The target is the phage antirepressor KilAC domain-containing protein from Fusobacterium, possibly a single domain of it.

Target sequence: MKKQISTRVPQNFKEALRLALEQQEELENLKIDNKVKEQQILELQPKASYYDYVLQCKGIVTISIIVKDFGIKSGQELNKLLHNLGIHFNQDGAWLLYSKYADKGYTQTKTYPYFRTDETPDSRVQTYWTQKSRLFLYDFLKSKGYIPNIERKYNKEA

Starting minibinder sequence: GNKAEIMKELKKFLKENGKNLSPEELKKIQSLLRKELFKVLKEAKKEDDDKEKSKLIEEAKAIPSVLHVVAEIRIEKYEEEEEKENQ

This is the structural model for those sequences.
């Protein structure tokens, strides 16, 4: 779509050059805007598909399943990333959510009893993630520059 | 536009009343919203007028936020079913 051009007649060569440079800048800005619009379109369809994908999954999952959604190297790397981003912290081997996120239904913990080598009783706590957390993490990690795998396919085909 | 406002009202309705809907009704709503998103995105890709294209994109952007709410309600309902089975 061509935007209407100024109708003012240039009075000399210097003014004509200035007007031409202004028009060139406007055209470059329109190109940038078009790229932004195309990227926005490309991101919306895979996001809807991700909701369907998560809804086919039931129960709680380990961090390793979430790792696969984003192509992150390992569960340890994702846990460190989420800690650095202020989502959770490690206490005695268990990853616990900070209070800002604790009451949103994102994790469940399970306690596993065992005996130490000296046979005294002990336990460990394991953190699991809910399907609801995957919906939150999609937008959150994307906002931090981690492109979800489902979107990388659509971006390549653009 | 009007579709973006309709999506805001639907989102509010779902947040206030969505737990009263059946799983089948929620699945149908999600299917209809996905179809509408696909339709609006197709129209946006074809549209040559910058103003109309931007309007279509804004309408499309409102739909995933409603899909998110529907998905949360569906997840919450099956989590509640699991809790009943464990009691």
């Amino acid at each position: 779509m061509k935007k209407q051009i100024s109708t003012r007649v240039p009075q000399n060569f210097k003014e004509a050059l200035r007007l031409a440079l202004e028009q060139q800048e406007e055209l470059e800005n329109l190109k940038i805007d078009n790229k932004v619009k195309e990227q926005q379109i490309l991101e919306l369809q895979p996001k809807a598909s991700y909701y369907d994908y998560v809804l086919q999954c039931k129960g709680i999952v380990t961090i390793s399943i979430i790792v696969k959604d984003f192509g992150i190297k390992s569960g340890q790397e994702l846990n460190k990333l989420l800690h650095n981003l202020g989502i959770h912290f490690n206490q005695d081997g268990a990853w616990l959510l900070y209070s800002k996120y604790a009451d949103k239904g994102y994790t469940q913990t399970k306690t596993y009893p065992y005996f130490r080598t000296d046979e005294t009783p002990d336990s460990r706590v394991q953190t699991y993630w809910t399907q609801k957390s995957r919906l939150f993490l999609y937008d959150f990690l994307k906002s931090k520059g981690y492109i979800p795998n489902i979107e990388r396919k659509y971006n390549k085909e653009a | 536009g009007n579709k973006a406002e309709i999506m805001k009202e639907l989102k509010k309705f779902l947040k206030e009343n969505g737990k009263n809907l059946s799983p089948e009704e929620l699945k149908k709503i999600q299917s209809l919203l996905r179809k509408e998103l696909f339709k609006v995105l197709k129209e946006a890709k074809k549209e040559d007028d910058d103003k109309e294209k931007s309007k279509l994109i804004e309408e499309a952007k409102a739909i995933p936020s409603v899909l998110h709410v529907v998905a949360e309600i569906r997840i919450e309902k099956y989590e509640e079913e699991e809790e009943k089975e464990n009691q």

All structures and binding outcomes described here are computed, not measured.

## Candidate 1: Q30N

The edit Q30N, in the binder's second helix, is predicted to weaken binding relative to the starting design. Gln30 forms a hydrogen bond with the target's Asp52. Asparagine keeps the amide but is one carbon shorter, so it may not reach as well. The variant cannot be placed reliably on the target, which leaves the cause uncertain. The starting design remains the running best.

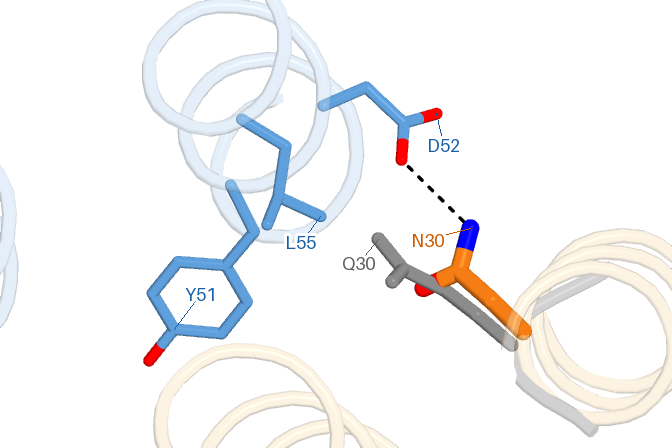
The Q30N edit near target Tyr51, Asp52 and Leu55, with the old side chain in gray, the new one in orange and target residues in blue. These views use one predicted model apiece and draw its polar contacts as dashes; the discussion ignores those that don't recur across predictions.

## Candidate 2: L41E

With L41E, also in the second helix, predicted affinity decreases sharply. The binder's Leu41 rests against target Ile41, Leu44 and Gln45, a largely nonpolar patch. No dependable binding arrangement emerges for the glutamate variant. Burying a carboxylate means stripping away its water, and this patch probably offers little in return. The edit is dropped.

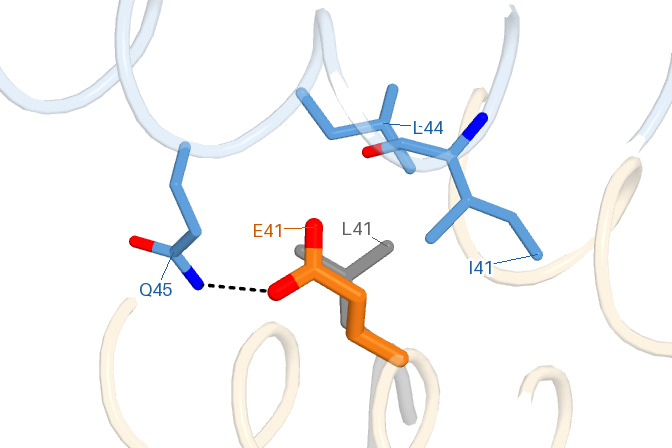
The L41E edit beside target Ile41, Leu44 and Gln45.

## Candidate 3: I75Q

I75Q, in the binder's third helix, ranks far worse than the running best. Ile75 lies against target Gln131, Lys132 and Leu135, and with glutamine in its place the modelled complex becomes unreliable. Although two of those neighbors are polar, their side chains have hydrocarbon stems that can join leucine in a greasy surface. An amide likely suits that surface poorly, and Ile75 stays.

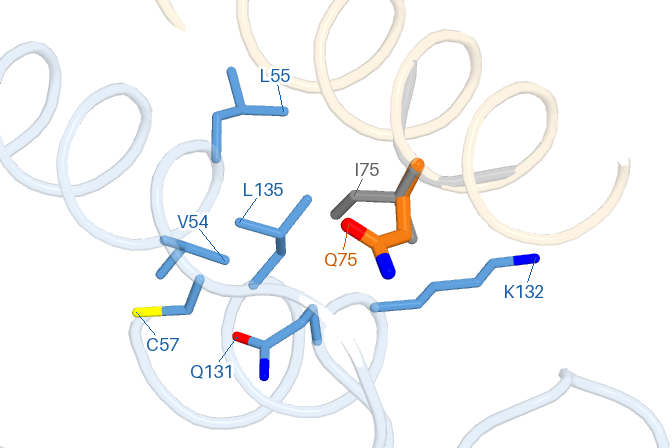
The I75Q variant laid onto the earlier design's pose, with target Val54, Leu55, Cys57, Gln131, Lys132 and Leu135.

## Candidate 4: R74Y

The neighboring edit, R74Y, is predicted to weaken binding greatly. The binder's Arg74 touches target Leu55, and the tyrosine variant has no well-defined position on the target. A rigid ring may not fit where a flexible chain does, or the positive charge may matter, but this one contact does not explain so large a loss. Arg74 is retained.

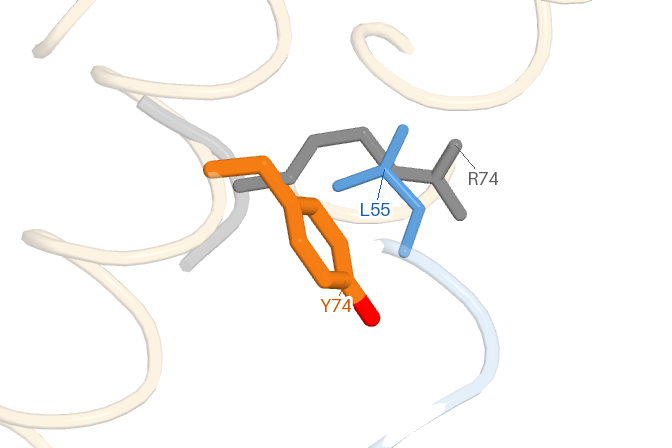
The R74Y edit next to target Leu55.

## Candidate 5: F38N

Predicted affinity increases with F38N, in the second helix. The binder's Phe38 leans on target Gln45, whereas Asn38 forms a hydrogen bond with it. Amides can both donate and accept hydrogen bonds, so asparagine is plausibly a better partner for glutamine than an aromatic ring is.

Nearby, binder Arg34 gives up its packing against target Asp52, settles against Ala48 and hydrogen bonds to that residue's backbone. This adjustment may contribute too. The candidate becomes the running best.

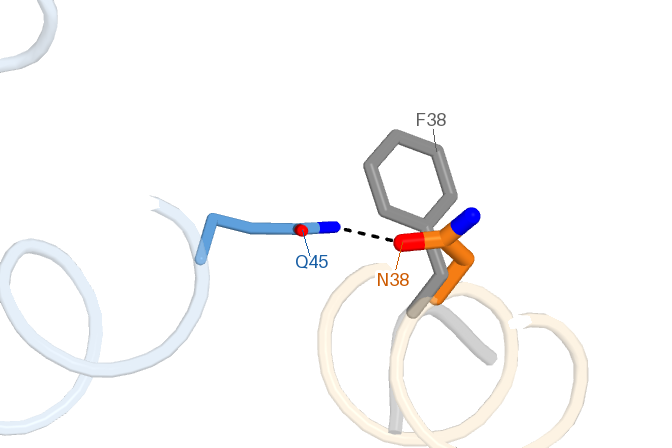
The F38N edit beside target Gln45.

## Candidate 6: P64T

P64T, in the third helix, ranks far better than the running best. The binder's Pro64 contacts target Lys47, and Thr64 keeps that contact while also reaching Leu44. Proline lacks the backbone NH needed for regular helical hydrogen bonding, so replacing it may relax the helix as well as extend the packing.

Other contacts rearrange. Binder Arg34 trades its hydrogen bond to the backbone of target Ala48 for one to Gln45, and binder Glu72 meets target Lys132. Binder Leu37 and Leu67 lose touch with target Leu44 and Ala48, respectively. The benefit may therefore involve the seating of both helices. Thr64 joins Asn38 in the running best.

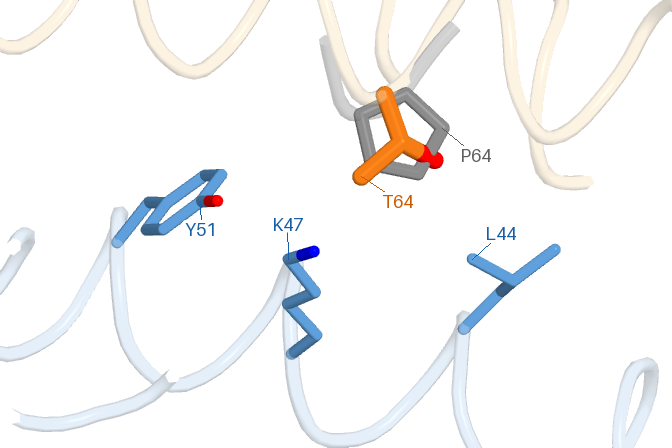
The P64T edit with target Leu44, Lys47 and Tyr51.

## Candidate 7: A44F

Predicted affinity decreases with A44F, in the second helix. The binder's Ala44 sits against target Ile41. Phenylalanine touches both Ile41 and Glu38, and binder Lys53 gains a salt bridge to that same glutamate.

However, binder Arg34 loses its hydrogen bond to target Gln45, binder Leu41 parts from target Leu44, and the salt bridge from binder Asp50 to target Lys37 disappears. The bulky ring seems to gain local contact at the expense of the surrounding fit. Alanine is kept.

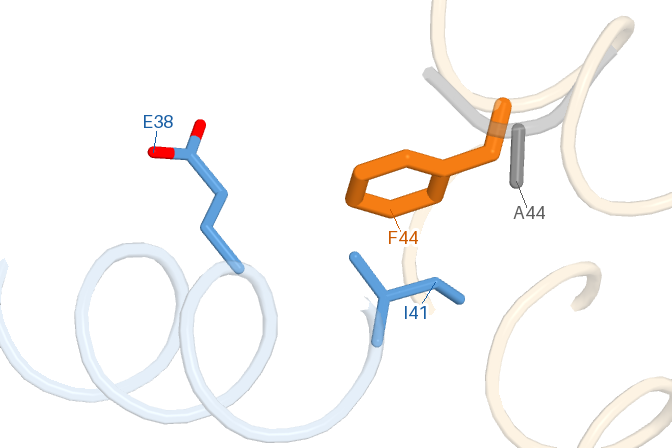
The A44F edit beside target Glu38 and Ile41.

## Candidate 8: R34N

R34N is predicted to weaken binding severely. From the second helix, the binder's Arg34 forms a salt bridge with target Asp52, hydrogen bonds to Gln45 and Ser49, and lies against Ala48. The asparagine variant yields no trustworthy complex. Short and neutral, asparagine cannot form the salt bridge and probably cannot span these partners. The running best is unchanged.

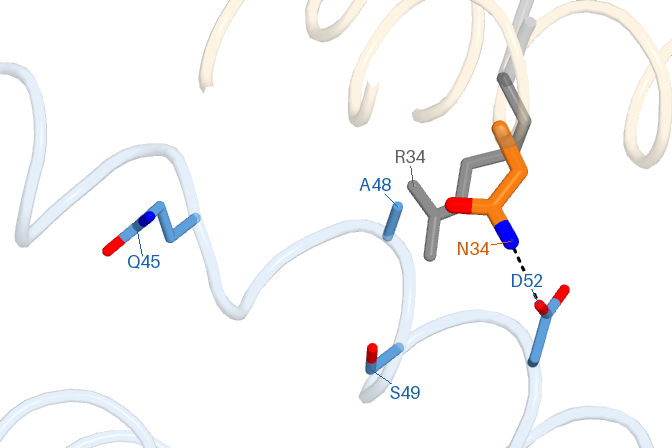
The R34N edit with target Gln45, Ala48, Ser49 and Asp52.

## Candidate 9: A71S

A71S, in the third helix, ranks about the same as the running best. The binder's Ala71 rests on target Leu55, while serine only grazes Tyr51, Leu55 and Leu135. Several other contacts lapse: binder Gln30 with target Asp52, binder Arg34 with target Gln45, and binder Tyr78 with target Lys58. Serine's small size may explain why it is tolerated, but it offers no clear gain and is not adopted here.

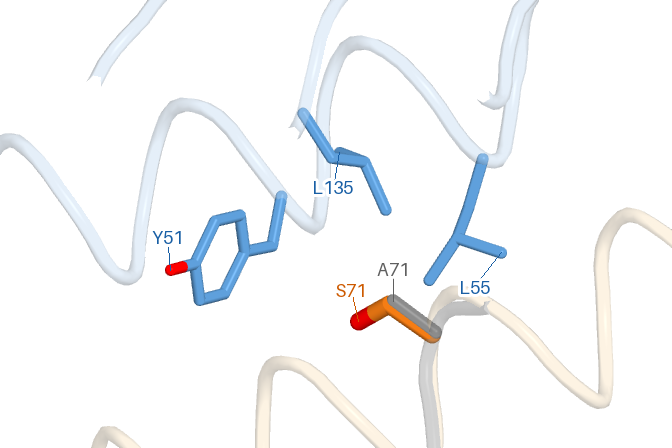
The A71S edit near target Tyr51, Leu55 and Leu135.

## Candidate 10: Y78F

Predicted affinity is essentially unchanged by Y78F, farther along the third helix. The binder's Tyr78 lies against Lys58 in a target loop. Without the hydroxyl, the ring leaves that lysine and just brushes target Leu55, while binder Lys53 gains a salt bridge to target Glu38. Tyrosine's loop contact appears to contribute little. The running best keeps Tyr78.

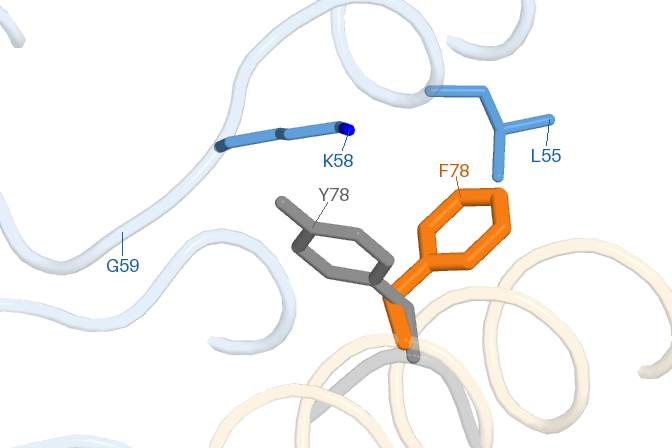
The Y78F edit near target Leu55, Lys58 and Gly59.

## Candidate 11: H68Y, A71S and Y78R

Together, the third-helix edits H68Y, A71S and Y78R are predicted to strengthen binding. The binder's His68 hydrogen bonds to target Tyr51 and contacts both it and Leu135. Tyr68 loses the hydrogen bond but extends the packing to Phe136, a reasonable match for a larger aromatic ring. Ser71 touches target Leu135 as well as the Leu55 that alanine reached. Arg78 preserves tyrosine's contact with target Lys58 and adds hydrogen bonds to the backbone of Leu55 and Cys57, where carbonyl oxygens suit arginine's donor groups.

Binder Glu72 also gains a salt bridge to target Lys132, and binder Ile75 reaches target Leu55. The hydrogen bond from binder Gln30 to target Asp52 is lost, so that bond is evidently dispensable here and may not explain the Q30N result.

A71S made little difference alone, which points toward the other edits or their combination, but no single edit can be credited. All three enter the running best.

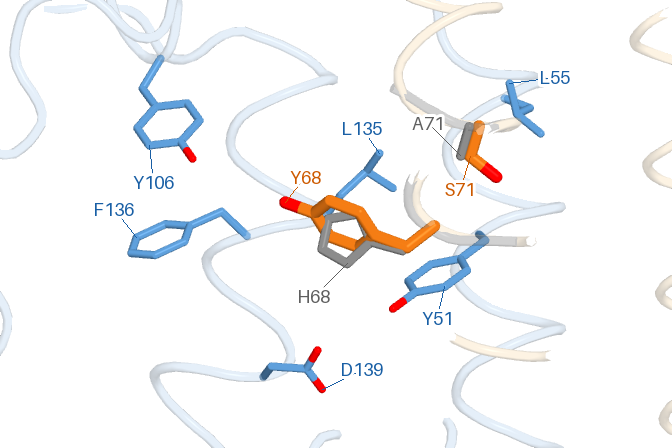
The H68Y and A71S edits with target Tyr51, Leu55, Tyr106, Leu135, Phe136 and Asp139.

## Candidate 12: I75L

I75L ranks level with the running best. Like isoleucine, the binder's new leucine contacts target Leu55, Gln131, Lys132 and Leu135. Set beside the large loss with glutamine, this suggests that nonpolar character matters more here than the exact branching. Ile75 is retained.

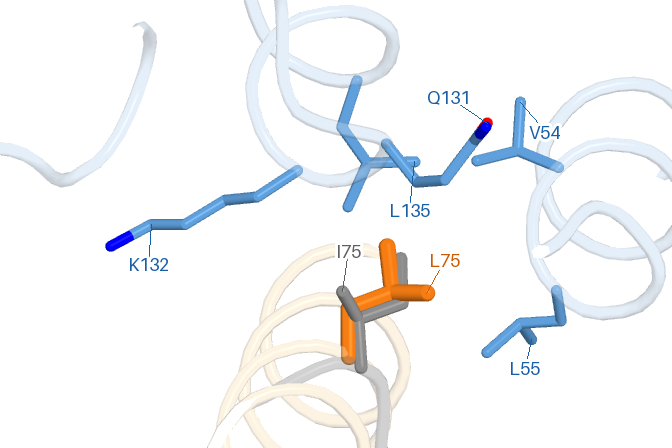
The I75L edit with target Val54, Leu55, Gln131, Lys132 and Leu135.

## Candidate 13: K61E

The charge reversal K61E, in the third helix, leaves predicted affinity about where it was. The binder's Lys61 touches target Gln40, and glutamate touches Leu44 instead. Neither forms a salt bridge with the target, which may be why the sign of the charge matters so little. The edit is not carried forward.

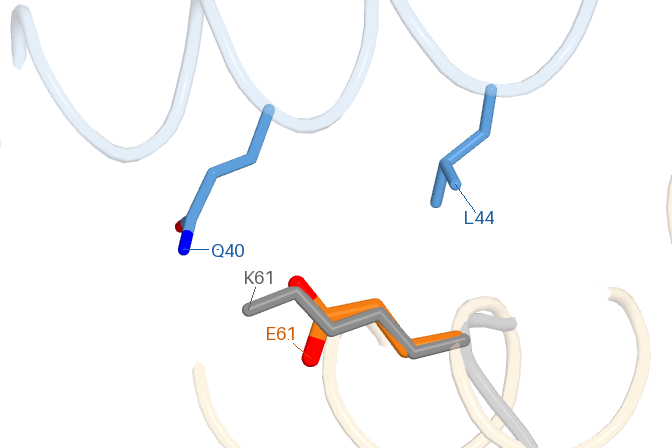
The K61E edit near target Gln40 and Leu44.

## Candidate 14: K61I, S71L and R78F

When K61I, S71L and R78F are combined, predicted affinity decreases steeply. In the running best, binder Lys61 meets target Gln40, binder Ser71 fits against target Leu55 and Leu135, and binder Arg78 engages target Leu55, Cys57 and Lys58. The variant's placement is too uncertain to give new contacts.

Phenylalanine cannot make arginine's hydrogen bonds to the target backbone, although it was tolerated in place of tyrosine earlier. Leucine may crowd a space that accepts alanine or serine, and isoleucine removes a charge. Any of these could contribute, and none is kept.

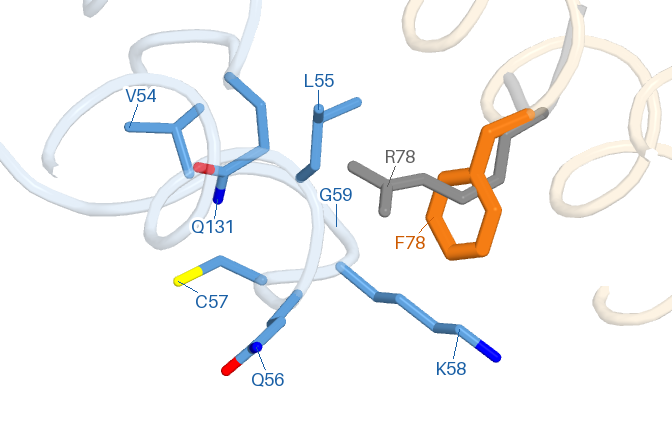
The R78F edit, with the variant laid onto the earlier design's pose, near target Val54, Leu55, Gln56, Cys57, Lys58, Gly59 and Gln131.

## Candidate 15: R34S

R34S ranks far worse than the running best. The binder's Arg34 contacts target Ala48 and Asp52, with a hydrogen bond to Ser49 and a salt bridge to Asp52. Serine makes only a glancing contact with Asp52, and the binder moves on the target. As with asparagine, a short neutral side chain apparently cannot replace arginine's reach and charge. The edit is discarded.

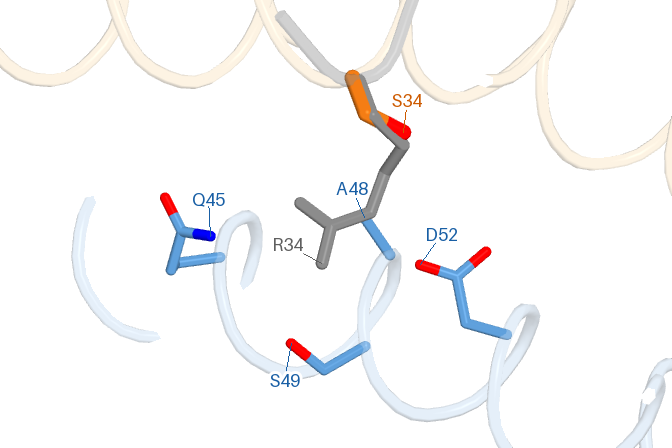
The R34S edit with target Gln45, Ala48, Ser49 and Asp52.

## The final design

The best design overall is candidate 11, which carries F38N, P64T, H68Y, A71S and Y78R. It ranks far better than the starting design, and its interface is predicted with confidence.

Final sequence: GNKAEIMKELKKFLKENGKNLSPEELKKIQSLLRKELNKVLKEAKKEDDDKEKSKLIEEAKAITSVLYVVSEIRIEKREEEEEKENQ

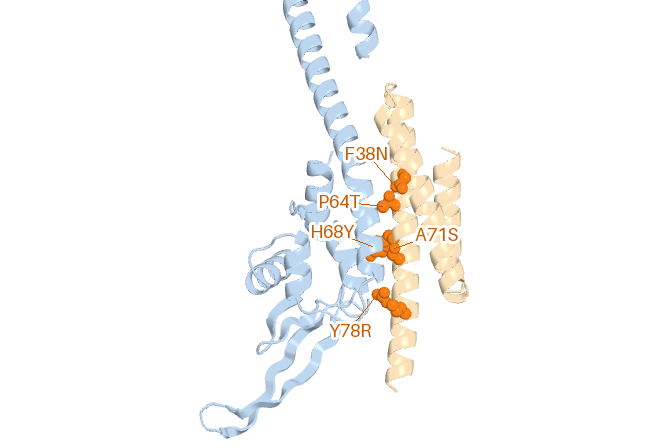
The final complex, with the target in pale blue, the binder in pale orange and the side chains that differ from the start as orange spheres.

## What this target wants

On the binder's second helix, the predictions favor a long, positive side chain at position 34, where arginine pairs with target Asp52 and Ser49. They also favor asparagine at 38 facing target Gln45, nonpolar leucine at 41 against target Ile41 and Leu44, and a small residue at 44.

On the third helix, they favor threonine over proline at 64, flexible arginine at 74, and isoleucine or leucine at 75 against target Leu55 and Leu135. Tyr68, Ser71 and Arg78 are supported as a set, offering aromatic packing near target Phe136, a small side chain beside the target leucines, and hydrogen bonds to the target backbone. Binder Asp50 pairs with target Lys37, and binder Glu72 and Glu76 with target Lys132, though these were not edited. Position 61 accepts either charge.

The predictions argue against shortening binder Gln30 or Arg34, placing a charge at 41 or an amide at 75, putting aromatic rings at 44 or 74, and making 61, 71 and 78 hydrophobic all at once.